# Fitting a Minibinder to Ribosomal RNA Methyltransferase H

We begin with a helical minibinder of 67 residues, lying across helices and loops of ribosomal RNA large subunit methyltransferase H from Nitratidesulfovibrio vulgaris. Every structure and outcome here comes from a prediction model, and real binding may differ.

The target: MRTLRILAVGRIRTPFWQQAATHYMERIRHNCRLTETVVKDGGAALPPTARNADEGARLIAAMGPTDIVVCLDEHGRNMTSRDFAGFIERLTENATRTPCFVIGGAFGLDKSVLQRAEHKLALGPMTFPHEMARVVLLEQLYRADAILRGAPYHHD

The starting binder: SNLTDDEIEKILFFFLVQQGMSADDASKFFAWLKKEPDWFRDFSYLFLRLYFKGNGPSDEELKAFLS

The binder's first helix rests on target F16 and W17, and its second covers the loop around target M126. Its third runs from target F16 to a polar patch around E139 and R143. Each step makes substitutions in the running best, initially this design.

## Step 1: F15I, W39R

Binder F15 touches target F16 and W17, while W39 lies against V136, E139, Q140 and R143. Once F15I and W39R are in the sequence, predicted affinity is far higher, and both carry forward. I15 makes no lasting contact, but R39 forms a salt bridge with target E139 and a hydrogen bond with S81. Those partners may outweigh repulsion from nearby target R143.

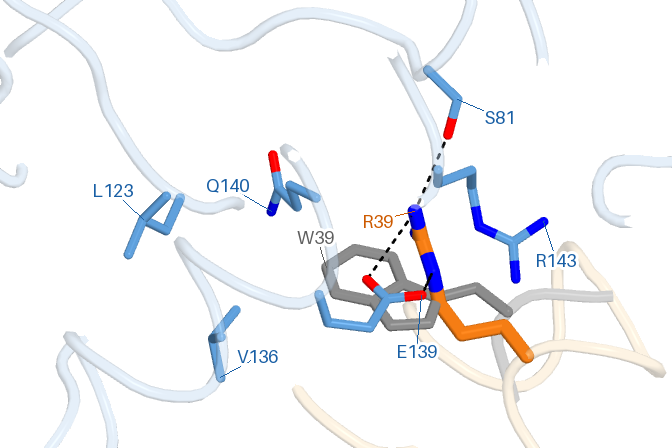
W39R beside target S81, E139 and R143, with the old side chain gray, the new one orange and target residues blue. Here and below, any dashes link polar atoms that lie close in one sampled model; some don't hold up in repeat predictions, and the text doesn't count them.

## Step 2: D42H, Y51E

Binder D42 grazes target Y153, and Y51 leans on F16. Think of D42H with Y51E as a large downgrade to predicted binding. H42 hydrogen-bonds to target Y153, but E51 hardly reaches F16. Trading a ring for a charge beside that hydrophobic residue may be costly.

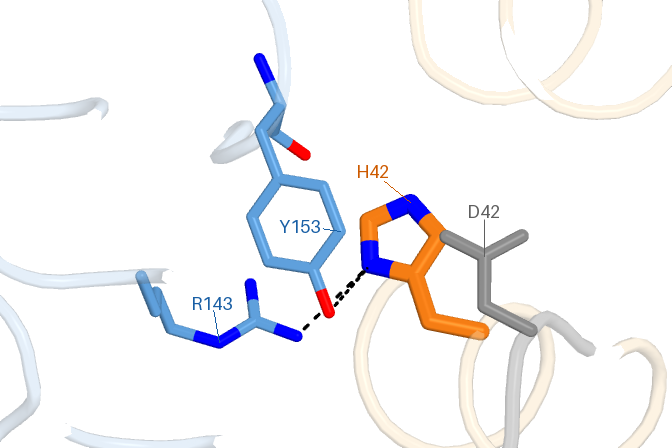
D42H beside target R143 and Y153.

## Step 3: R39Y, F47S

Binder R39 pairs with target E139, while F47 covers F16 and W17. With R39Y and F47S, affinity is expected to fall sharply. Tyrosine meets target R143 and Y153 but forfeits the salt bridge, and little serine only brushes F16. Either loss could matter.

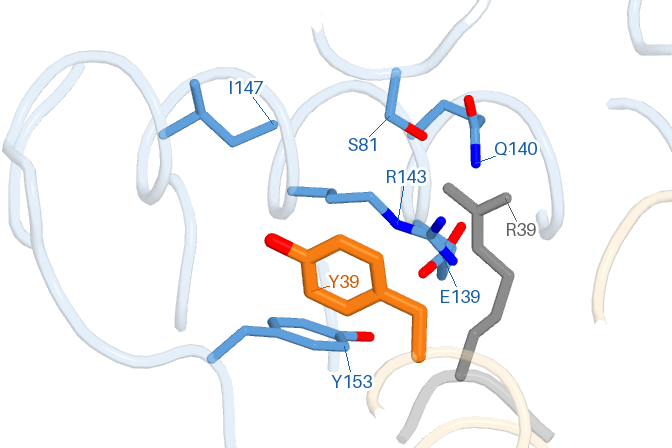
R39Y among target E139, R143 and Y153.

## Step 4: D25T, D38H

Binder D25 hydrogen-bonds to the backbone of target T127, and D38 to H155. In silico, the D25T, D38H variant's affinity declines relative to the running best. T25 skims target F128, P129 and M132, while H38 still touches H155. Both hydrogen bonds disappear, a plausible cause.

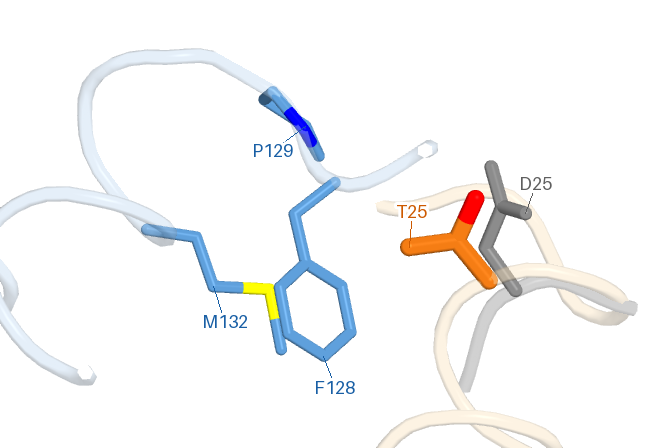
D25T near target F128, P129 and M132, with the old binder laid onto the new pose.

## Step 5: Q19D, D38Y

Binder Q19 rests on target F16, and D38 bonds to H155. All told, the Q19D, D38Y variant is predicted to bind much more weakly. D19 loses contact, and Y38 touches target H155 without the hydrogen bond. A short, charged aspartate probably suits the target's aromatic patch poorly.

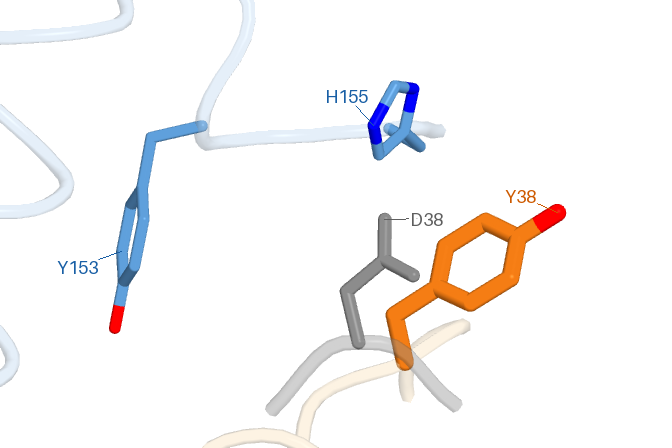
D38Y beside target Y153 and H155.

## Step 6: R39S, L50H

Binder R39 engages target S81 and E139, while L50 touches target Q19 and A20. R39S with L50H is expected to lower affinity. Serine hydrogen-bonds to target E139 and R143, and histidine to target Q19. These bonds apparently cannot repay the loss of a salt bridge and a hydrophobic side chain.

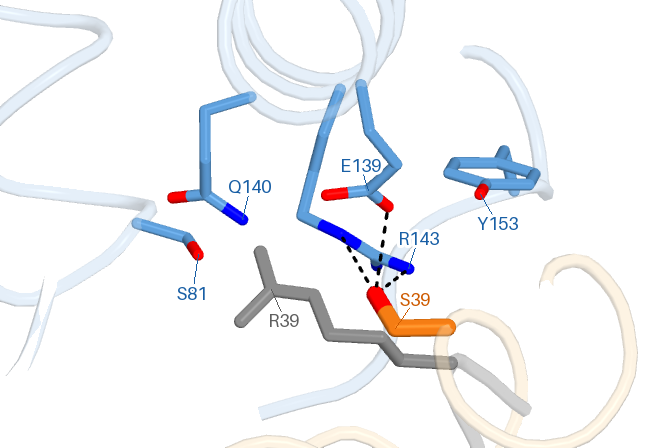
R39S among target S81, E139 and R143.

## Step 7: R49Y, G54N

Binder R49 just reaches target H23, and G54 has no regular partner. Once R49Y and G54N are in, predicted affinity is higher, and we keep both. Y49 stays clear of the target, while N54 hydrogen-bonds to target Q19. That bond may help, as may removing a positive charge that started near target R27.

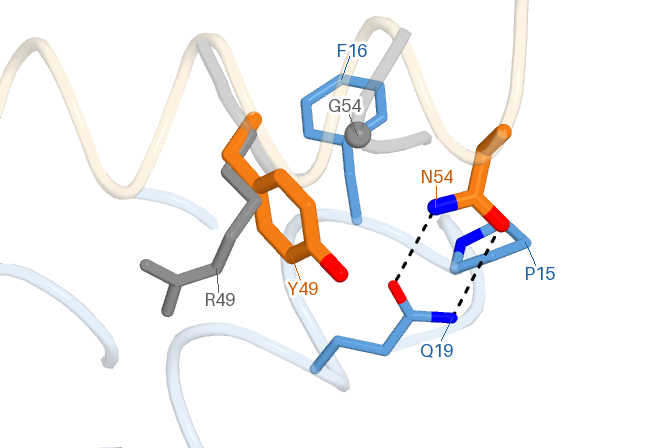
G54N and R49Y with target P15, F16 and Q19, the old binder laid onto the new pose.

## Step 8: D25N, E36D

Binder D25 contacts target M126 and T127, while E36 reaches S81, R143 and H154. Think of D25N with E36D as a major downgrade in modelled binding. N25 bonds to the backbone of target T127 but packs less, and D36 keeps the R143 salt bridge but loses S81. Charge at 25 and reach at 36 may both count.

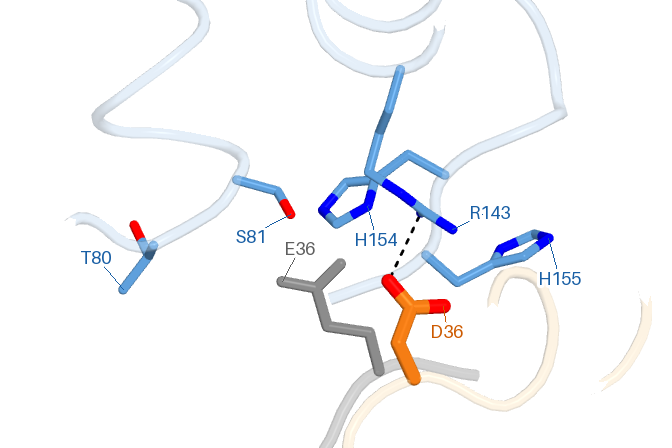
E36D near target S81, R143 and H154.

## Step 9: F29M, W32F

Binder F29 and W32 both press against target M126 and V136. With F29M and W32F, computed affinity drops steeply. Both replacements still meet target M126, but neither reaches V136. The original large rings probably fill this hydrophobic surface better.

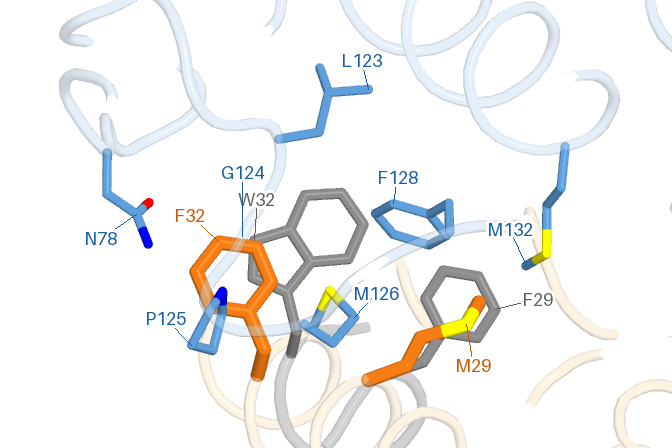
W32F and F29M around target P125, M126, F128 and M132.

## Step 10: Q19M, L50K

Binder Q19 and L50 share target F16, and L50 also covers target Q19 and A20. In silico, the Q19M, L50K variant's affinity falls far below the running best. M19 adds contact with target W17, but K50 retains only F16. Putting a charge where leucine fitted is a likely cost.

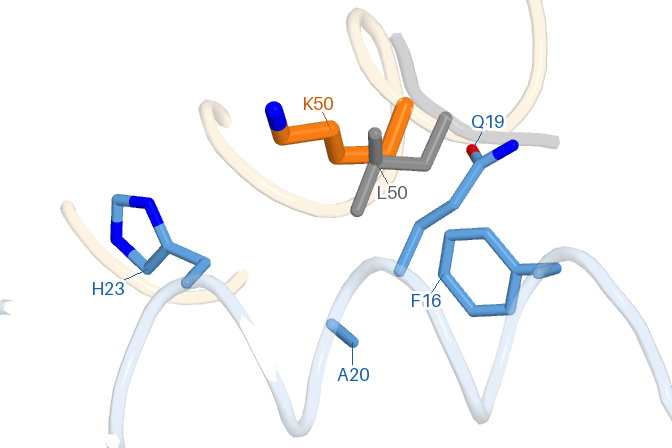
L50K beside target F16, Q19 and A20.

## Step 11: D25H, K28L, E36F

Binder D25 and K28 hold the loop around target M126, while E36 bonds to S81 and R143. All told, the D25H, K28L, E36F variant is predicted to bind far more weakly. The model cannot place it reliably, so we have no contacts to explain the result.

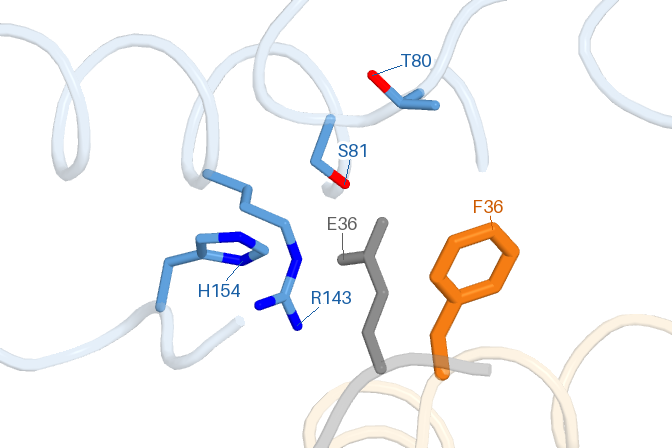
E36F with target S81, R143 and H154.

## Step 12: L3Y, I15F, F43M

Binder L3 and I15 lack stable contacts, and F43 grazes target W17, Y24, M132 and V135. Together, L3Y, I15F and F43M are expected to raise affinity, and all carry forward. Y3 stays off the interface, the restored F15 meets target F16, and M43 lies against E139. Binder F47 also gains target V135, so flexible methionine may let its neighbors settle, though we cannot separate the substitutions.

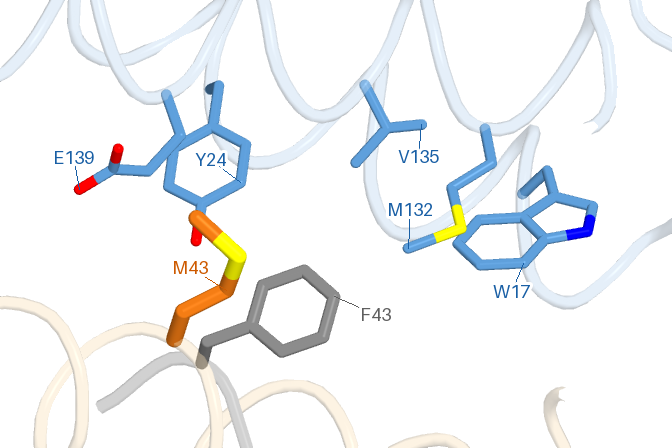
F43M among target W17, Y24, V135 and E139.

## Step 13: L16Y, Y45F

Binder L16 touches target W17 and M132, while Y45 has no steady partner. Once L16Y and Y45F are in, predicted affinity is about unchanged, and the running best stands. Y16 keeps target M132 but loses W17, suggesting some tolerance here.

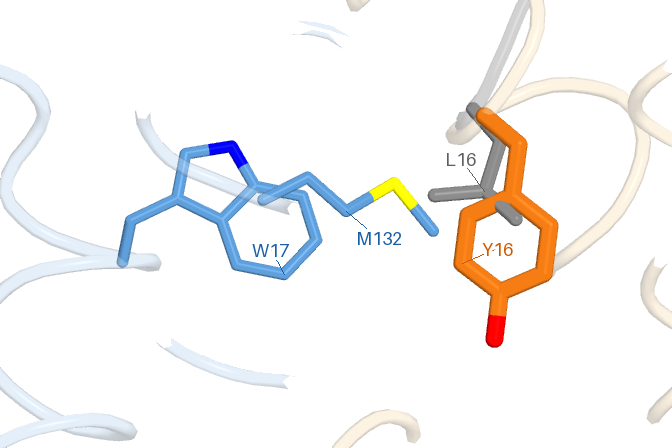
L16Y beside target W17 and M132.

## Step 14: E36Y, D38Y, F47Y

Binder E36 hydrogen-bonds to target S81, D38 brushes R143, and F47 covers F16, W17 and V135. Think of these three tyrosine substitutions as a large downgrade to predicted binding. Y36 disengages, Y38 meets target H155, and Y47 keeps the same neighbors. Losing the S81 bonds or burying a hydroxyl could be responsible.

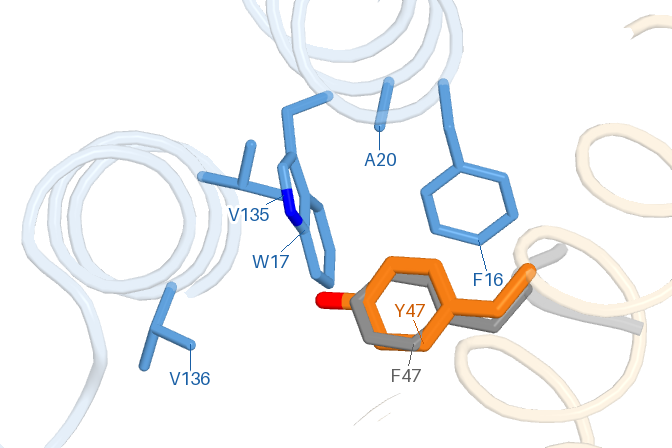
F47Y among target F16, W17 and V135.

## Step 15: E36M, Y45R, L46Y

Binder E36 holds target S81, Y45 is unengaged, and L46 sits on H23 and Y24. With E36M, Y45R and L46Y, affinity is expected to decrease. M36 touches target R143 and H154, R45 finds no partner, and Y46 trades Y24 for A20. Methionine cannot reproduce glutamate's hydrogen bonds, which may contribute.

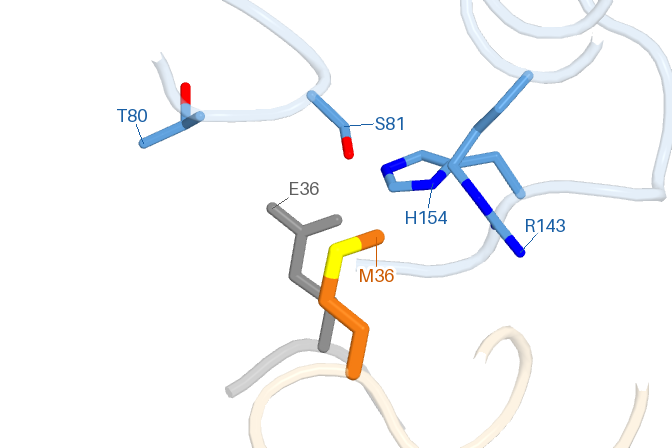
E36M near target S81, R143 and H154.

## Step 16: F15L, R41Y

Binder F15 leans on target F16, while R41 makes no lasting contact. In silico, the F15L, R41Y variant's affinity declines greatly. L15 still touches target F16, and Y41 stays unengaged. The contacts don't explain so large a drop.

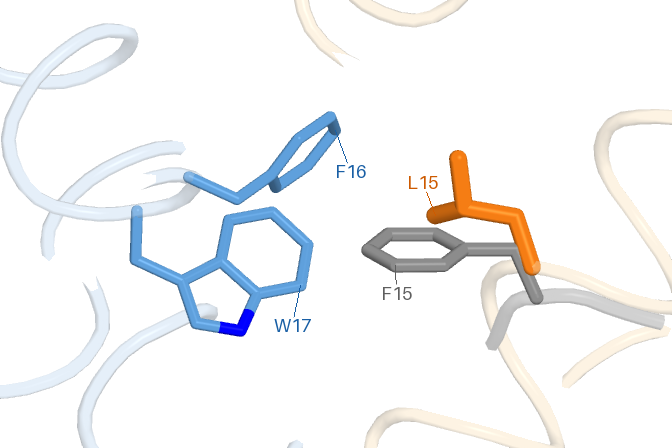
F15L beside target F16 and W17.

## Step 17: Q19W, M21W

Binder Q19 hydrogen-bonds to target W17, and M21 touches P129 and M132. All told, the Q19W, M21W variant binds much more weakly in the model. Both tryptophans spread across more target surface, but the hydrogen bond goes, and binder D25 and F29 lose contacts with target T127 and M126, respectively. The bulk may crowd its neighbors.

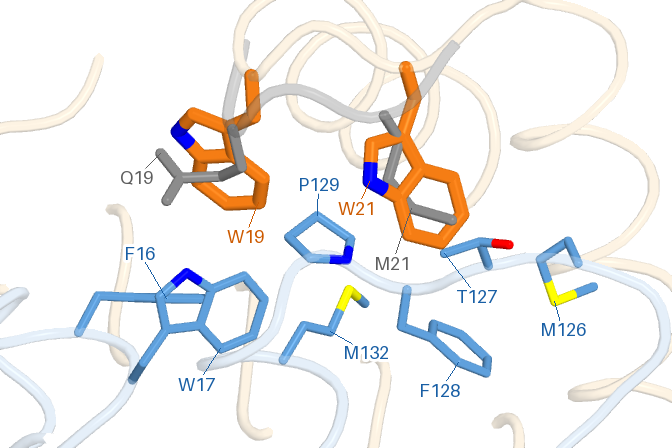
M21W and Q19W against target F16, W17, M126 and F128.

## Step 18: F13H, F65I

Neither F13 nor F65 of the binder consistently touches the target. F13H with F65I is expected to raise affinity, and we keep both. The replacements also stay off the interface, so contacts offer no explanation. An effect on the binder's own fold is possible.

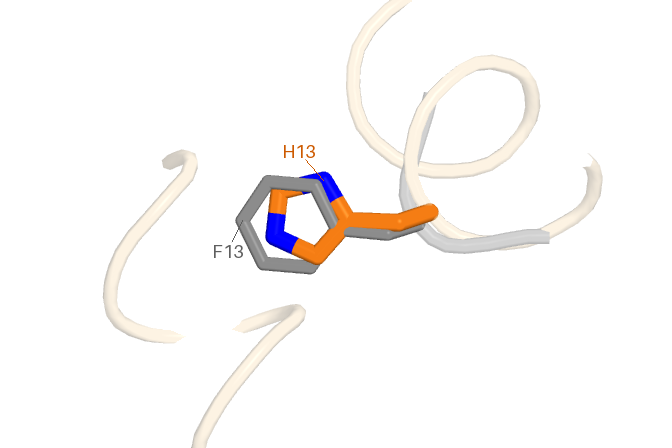
F13H, with no target residue close enough to draw.

## What this target wants

The best design overall combines steps 1, 7, 12 and 18, carrying L3Y, F13H, W39R, F43M, R49Y, G54N and F65I. Its interface is confidently modelled, and its predicted binding is far better than at the start.

Its sequence: SNYTDDEIEKILHFFLVQQGMSADDASKFFAWLKKEPDRFRDMSYLFLYLYFKNNGPSDEELKAILS

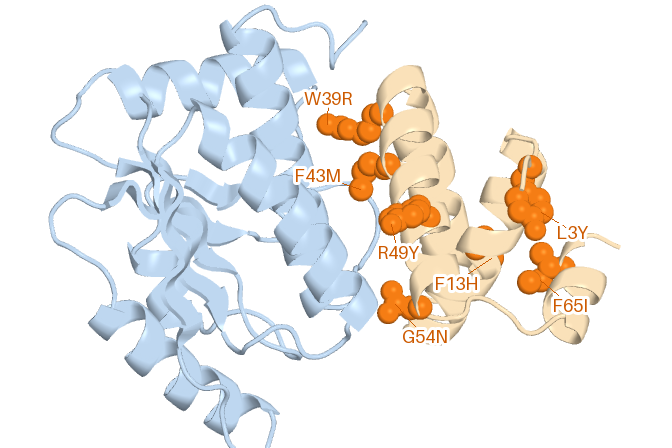
The final complex, with the target pale blue, the binder pale orange and side chains that differ from the start as orange spheres.

Because substitutions always come in groups, preferences at single positions are inferences. The predictions favor hydrophobic cover in two places: binder F15, L16, F47, L50 and Y51 around target F16 and W17, and binder M21, F29 and W32 over the surface from target M126 to V136.

Around that core, they favor polar side chains with suitable charge and reach. Binder R39 pairs with target E139, and E36 bonds to target S81. The amides of binder Q19 and N54 bond to target W17 and Q19, respectively. Aspartate is preferred at binder positions 25 and 38, and flexible methionine fits at 43.

They disfavor new charges beside target F16, smaller side chains at binder positions 29, 32 and 47, paired tryptophans at 19 and 21, and replacing binder E36 or R39, even when the replacement finds contacts of its own.